Researcher: The target is YigI, a medium/long-chain acyl-CoA thioesterase from Bacillales: MAIDRAALLKLLNSPRYHQFLDLELEELGEDSIKLRLPFKEDFLGDEAGTYIHGGIIASLIDIAGDFALITSFGRGLPTIDLRIDYLRPALKEDLIASAVVVKKGRTLGISDITITNEAGQKIAIGRGLYSTAAPKGNH

The starting design is a 77-residue minibinder: MPELDAREWFELIMEKSERYGFSSDQLVQLFEADLEWRRGGRALVRAGGTDPALRARWRQKNAELYELLQRIVRANQ

Folding the sequences together gives this model.
Amino acid sequence: MAIDRAALLKLLNSPRYHQFLDLELEELGEDSIKLRLPFKEDFLGDEAGTYIHGGIIASLIDIAGDFALITSFGRGLPTIDLRIDYLRPALKEDLIASAVVVKKGRTLGISDITITNEAGQKIAIGRGLYSTAAPKGNH
Amino acid sequence: MPELDAREWFELIMEKSERYGFSSDQLVQLFEADLEWRRGGRALVRAGGTDPALRARWRQKNAELYELLQRIVRANQ
Repeated sequence: MAIDRAALLKLLNSPRYHQFLDLELEELGEDSIKLRLPFKEDFLGDEAGTYIHGGIIASLIDIAGDFALITSFGRGLPTIDLRIDYLRPALKEDLIASAVVVKKGRTLGISDITITNEAGQKIAIGRGLYSTAAPKGNH
Repeated sequence: MPELDAREWFELIMEKSERYGFSSDQLVQLFEADLEWRRGGRALVRAGGTDPALRARWRQKNAELYELLQRIVRANQ
């Protein structure tokens, strides 16, 4: 792996948006990651307060897909594209994002992501495309 | 003990890590203790915020995090 667990935890915990999400690292593999999104009321997206906002789910997919690749590249990777299929409404519940790397190219990385609740029901699936091109000026 | 929120704890850990040169193992220990503290706080909130046993456990996890940080700082001085 290009980075160790401490470095990954630094990257996971430092952005203000990730702190808002209160993300937890559940598992870390060579080309895989599992993150937990603990439920909080701020995530609800409807007036009645029933369902987690689809944008929160999209954020979790985006972050999990990126972080599955970070272990190989040692840095956050810009998102090029996300494709998301929303399969089931997310209620007031914790969500689990399981991401696996599909491709580690010279300029393109691809991850597949599945979102489940604690009961194991699929909430959403996604595919993220990320730029793995070397950063200009930073090396 | 000062009561810091989760962001303040992250910033404190990173400040001390930069200043005293914490190892990867030391950082993992701190982030794991931080997680246990945050989980304790979440459990307390989910139970209505007033359960005395959950409050005591949450405060104990916070104290353990603080003591771990101080021990690591001393070890790296």

How does it sit on the target?

Modeller: All structures and binding effects here are computed estimates, untested by experiment. From the binder's first helix, Arg7, Phe10 and Met14 meet the target between Lys10 and Gln19. Along the second helix, Ser24, Leu27, Val28, Phe31 and Glu32 face target residues from Asp4 to Lys10. Further along, Leu35, Arg38, Arg39, Arg42 and Arg46 face an acidic patch made of target Asp22, Glu24 and Asp94. Each variant is compared with the reference, the best design so far.

Researcher: What happens with arginine in place of Ser24 and tyrosine in place of Arg39 in the binder?

Modeller: The modelled interface deteriorates sharply. Ser24 normally hydrogen-bonds to target Asp4, and Arg39 forms a salt bridge with target Glu24. Tyrosine cannot supply that charge, which may matter, but the variant has no reliable pose to inspect.

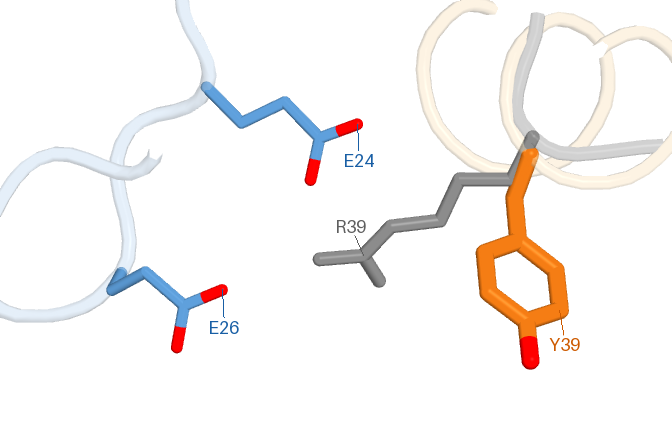
Tyrosine (orange) in place of Arg39 (gray), overlaid on the reference pose, with target Glu24 and Glu26 in blue. Throughout, dashed lines are the polar contacts of just the one model drawn; the text goes by what most predictions agree on, which may be fewer bonds.

Researcher: And valine in place of Leu27, with tryptophan in place of Arg46?

Modeller: Again a large deterioration, leaving the binder's placement uncertain. In the reference, Leu27 rests against target Ala6 and Arg46 pairs with target Asp94. Valine's shorter reach or tryptophan's lack of charge could be responsible.

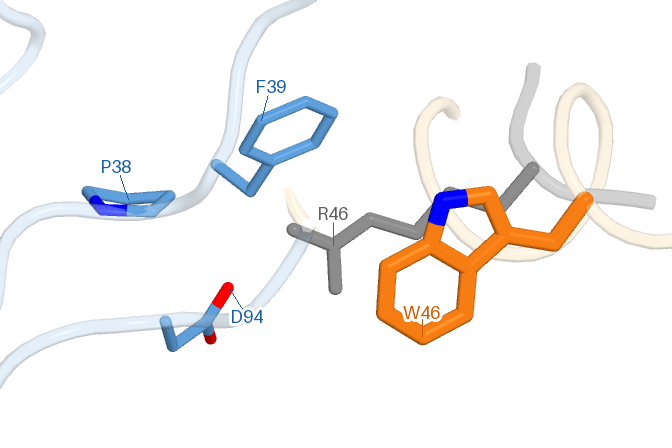
Tryptophan in place of Arg46, with target Pro38, Phe39 and Asp94.

Researcher: What about tryptophan in place of Arg7 and alanine in place of Ser24?

Modeller: The modelled interface deteriorates. Tryptophan lies against target Ser14, Arg16 and Gln19 and removes a positive charge near that arginine, but loses Arg7's hydrogen bond to target Gln19. Alanine only grazes target Asp4 and Ala6, without serine's hydrogen bond. The polar losses may outweigh any relief from repulsion.

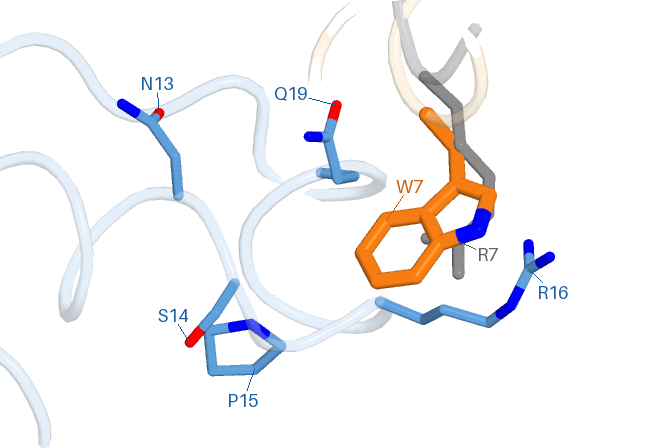
Tryptophan in place of Arg7, with target Ser14, Arg16 and Gln19.

Researcher: Asparagine in place of Phe31 and tyrosine in place of Leu35?

Modeller: This pair makes the modelled interface much worse, and no dependable pose emerges. Phe31 ordinarily sits against target Leu9 and Lys10, and Leu35 against target Glu24. Small, polar asparagine probably gives up nonpolar packing, while tyrosine may crowd its site.

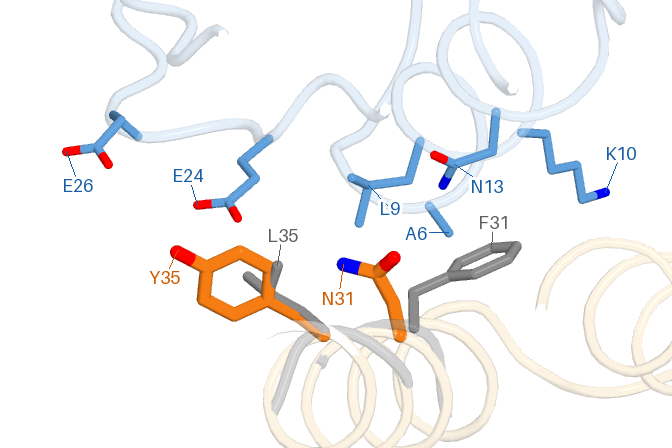
Asparagine in place of Phe31 and tyrosine in place of Leu35, overlaid on the reference pose, with target Leu9, Lys10 and Glu24.

Researcher: How about histidine in place of Phe10 and glutamine in place of Arg46?

Modeller: The interface deteriorates severely in the model, with no trustworthy placement. Histidine is more polar than the ring that covers target Asn13 and Ser14, and neutral glutamine cannot form a salt bridge with target Asp94. Either could contribute.

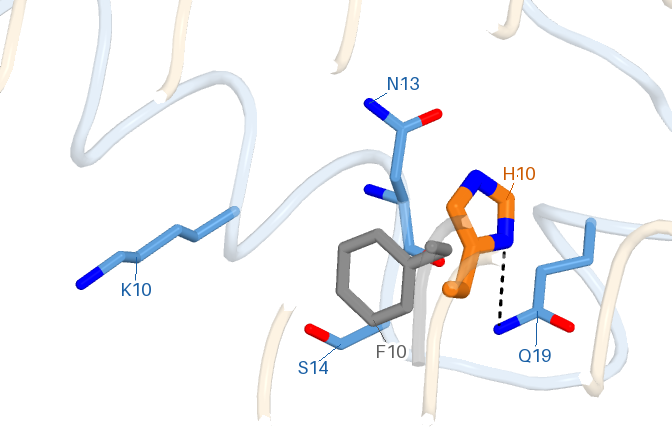
Histidine in place of Phe10, with target Asn13 and Ser14.

Researcher: In the third helix, what of methionine in place of Gln70 and histidine in place of Ile72?

Modeller: The modelled interface improves, and this variant becomes the reference. Neither position touches the target consistently, before or after, so the contacts do not explain the gain.

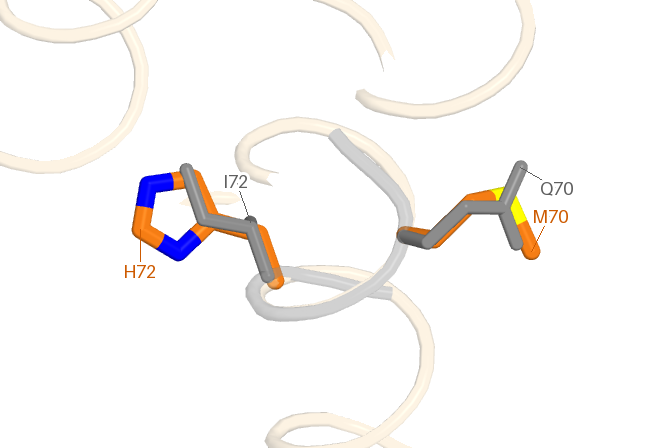
Methionine in place of Gln70 and histidine in place of Ile72, with no target residue near enough to draw.

Researcher: On that background, valine in place of Phe31 and isoleucine in place of Arg38?

Modeller: A steep deterioration follows, and the pose is unresolved. Valine offers target Leu9 and Lys10 less surface, and isoleucine cannot keep Arg38's salt bridge to target Asp22. Both also branch close to the backbone, which may suit the helix less well.

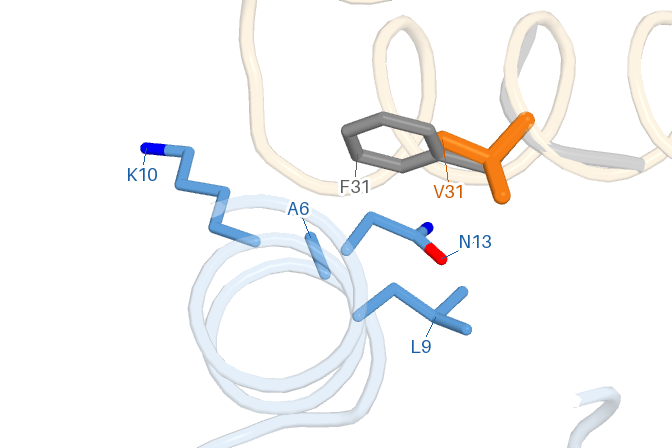
Valine in place of Phe31, overlaid on the reference pose, with target Leu9 and Lys10.

Researcher: What does tryptophan in place of Arg7 do alongside valine in place of Arg46?

Modeller: The modelled interface deteriorates greatly. Tryptophan still meets target Arg16 and Gln19, but valine has no lasting contact, so the bridge to target Asp94 goes. Binder Arg39 also loses a bridge to target Glu26 and its closeness to target Arg36. The earlier Trp7 variant suffers less, which suggests that Arg46 matters without isolating it.

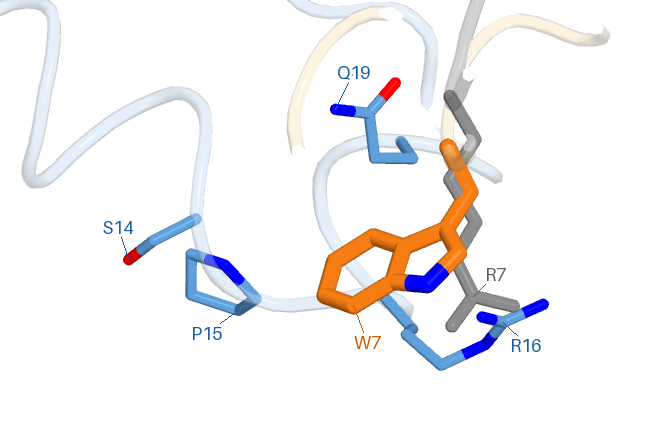
Tryptophan in place of Arg7, with target Arg16 and Gln19.

Researcher: Tryptophan in place of Phe31 and histidine in place of Arg38?

Modeller: The predicted interface is far poorer, with no credible arrangement of the complex. Tryptophan may be too bulky for phenylalanine's site on target Leu9 and Lys10. Histidine, shorter than arginine and mostly neutral, is an unlikely salt-bridge partner for target Asp22.

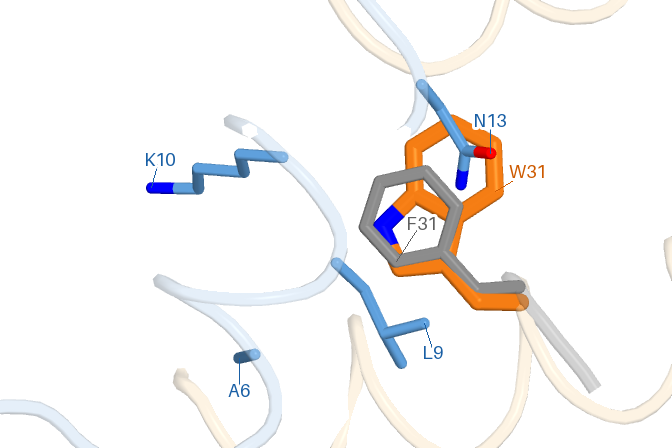
Tryptophan in place of Phe31, overlaid on the reference pose, with target Leu9 and Lys10.

Researcher: And glutamine in place of Arg7, with lysine in place of Arg42?

Modeller: The modelled interface deteriorates heavily, and the binder cannot be placed reliably. In the reference, Arg42 bridges target Asp22 and Glu24 while leaning on target Pro38. Lysine keeps the charge but lacks the broad guanidinium group that may be needed to span both acids. Glutamine could also disturb the packing against target Arg16 and Gln19.

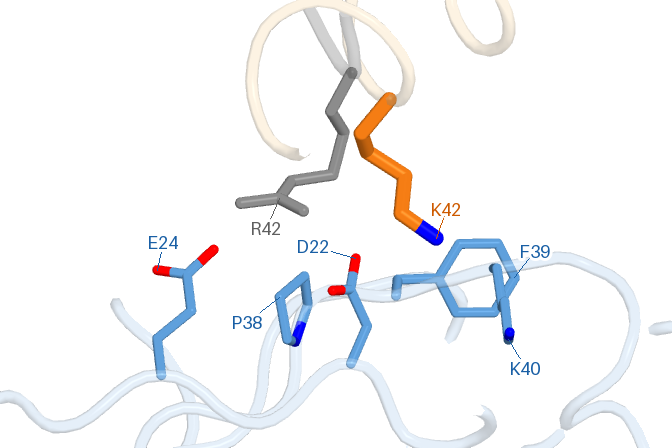
Lysine in place of Arg42, with target Asp22, Glu24 and Pro38.

Researcher: Suppose there is tyrosine in place of both Phe31 and Arg39?

Modeller: That brings a major deterioration and a doubtful pose. The added hydroxyl may fit poorly beside target Leu9 and Lys10. Replacing Arg39 removes a like charge near target Arg36, but also the partner for target Glu24 and Glu26.

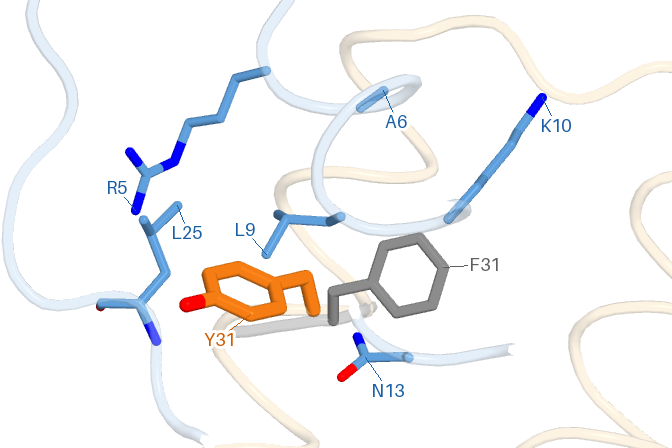
Tyrosine in place of Phe31, overlaid on the reference pose, with target Leu9, Lys10 and Leu25.

Researcher: What about proline in place of Met1 and alanine in place of Gly40?

Modeller: Here the modelled interface improves, and both substitutions join the reference. Neither site has a steady target contact in either version. Elsewhere, Arg38 gains a hydrogen bond to the backbone of target Leu23, while bridges from Glu32 to target Arg5 and from Arg39 to target Glu26 disappear. Alanine favors helices more than glycine does and may steady the second helix, though its effect cannot be separated from the terminal proline's.

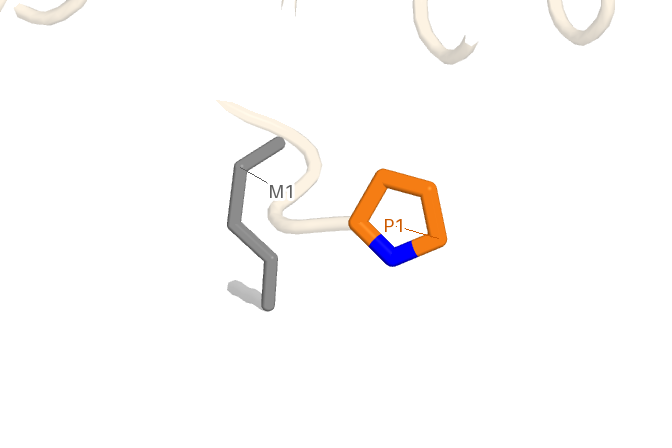
Proline in place of Met1, with no target residue close enough to show.

Researcher: Isoleucine in place of Glu32 and glutamate in place of Arg42?

Modeller: The interface deteriorates drastically, and the model offers no convincing pose. Glu32 now only brushes target Arg5, so the likelier cause is reversing the charge that faces target Asp22 and Glu24.

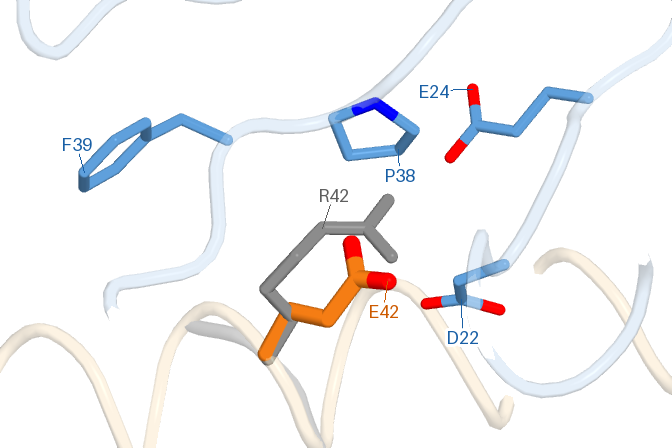
Glutamate in place of Arg42, overlaid on the reference pose, with target Asp22 and Glu24.

Researcher: And glutamate in place of both Arg38 and Arg42?

Modeller: This too is a large deterioration, without a dependable pose. Both arginines pair with target Asp22, and Arg42 with target Glu24 as well. Glutamates would be expected to turn that attraction into repulsion.

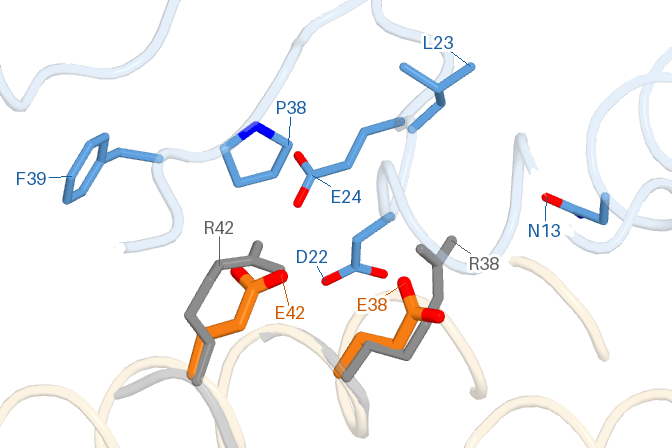
Glutamate in place of Arg38 and Arg42, overlaid on the reference pose, with target Asp22, Leu23 and Glu24.

Researcher: How does leucine in place of both Phe10 and Arg46 fare?

Modeller: The modelled interface becomes far worse. Leu10 keeps target Asn13 but exchanges target Ser14 for Gln19, against which binder Arg7 stops packing. Leu46 retains neither the bridge to target Asp94 nor the reference's hydrogen bond to the backbone of target Phe39. Losing that anchor plausibly contributes.

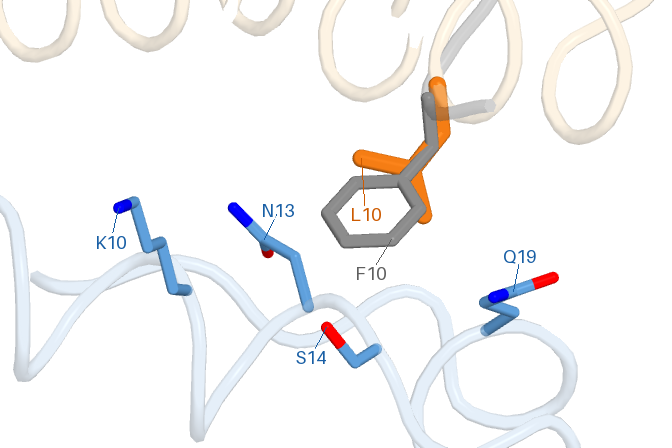
Leucine in place of Phe10, with target Asn13, Ser14 and Gln19.

Researcher: Histidine in place of Ser24 and tyrosine in place of Leu35?

Modeller: The model shows a severe deterioration and leaves the placement in doubt. Both rings are larger than the side chains they replace, so they may crowd the spots where serine bonds to target Asp4 and leucine touches target Glu24.

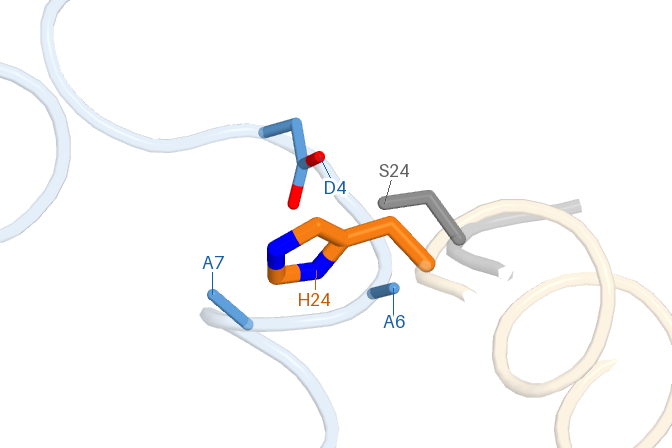
Histidine in place of Ser24, with target Asp4, Ala6 and Ala7.

Researcher: What follows from glutamine in place of Met14 and tryptophan in place of Leu27?

Modeller: The modelled interface deteriorates. Glutamine gives up methionine's contact with target Lys10, and Trp27 meets that lysine instead of target Ala6. Phe31 gains contact with target Asn13, while Val28 loses target Arg5. The rearranged packing apparently fails to repay what is lost.

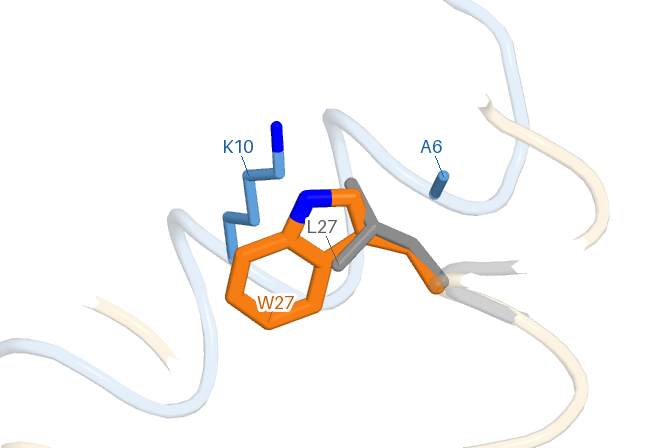
Tryptophan in place of Leu27, with target Ala6 and Lys10.

Researcher: And phenylalanine in place of Trp37, with tyrosine in place of Arg55?

Modeller: With these, the predicted interface deteriorates. The positions, in the second and third helices, make no sustained target contact before or after. Arg7 stops packing against target Gln19, but the contacts give no clear reason for the result.

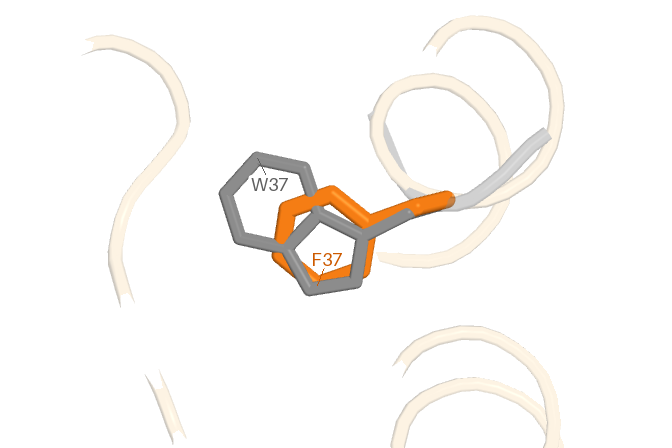
Phenylalanine in place of Trp37, with no target residue near enough to draw.

Researcher: Which design is best overall?

Modeller: The one with proline in place of Met1, alanine in place of Gly40, methionine in place of Gln70 and histidine in place of Ile72. Its interface is confidently predicted and ranks far above the start: PPELDAREWFELIMEKSERYGFSSDQLVQLFEADLEWRRAGRALVRAGGTDPALRARWRQKNAELYELLMRHVRANQ

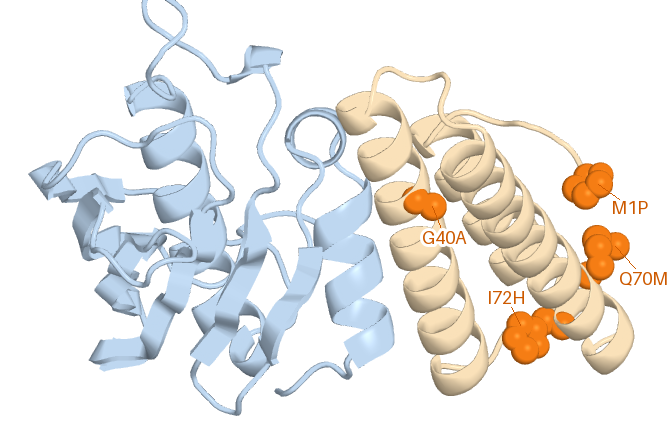
The whole final complex, with the target pale blue, the binder pale orange and the side chains that differ from the start as orange spheres.

Researcher: What does this target want from a binder?

Modeller: The predictions favor arginines at binder positions 38, 39, 42 and 46, facing target Asp22, Glu24 and Asp94. They also favor closely fitted nonpolar side chains: Phe31 against target Leu9 and Lys10, supported by Phe10, Met14, Leu27 and Leu35, with Val28 in contact but never varied. A small Ser24 and a long Arg7 supply hydrogen bonds to target Asp4 and Gln19, respectively.

Because substitutions come in pairs, each position's preference is an inference. Still, the predictions argue against removing or reversing the positive charges over the acidic patch, resizing the packing residues or making them more polar. They favor keeping that face intact and varying positions away from it, where some substitutions help and others hurt.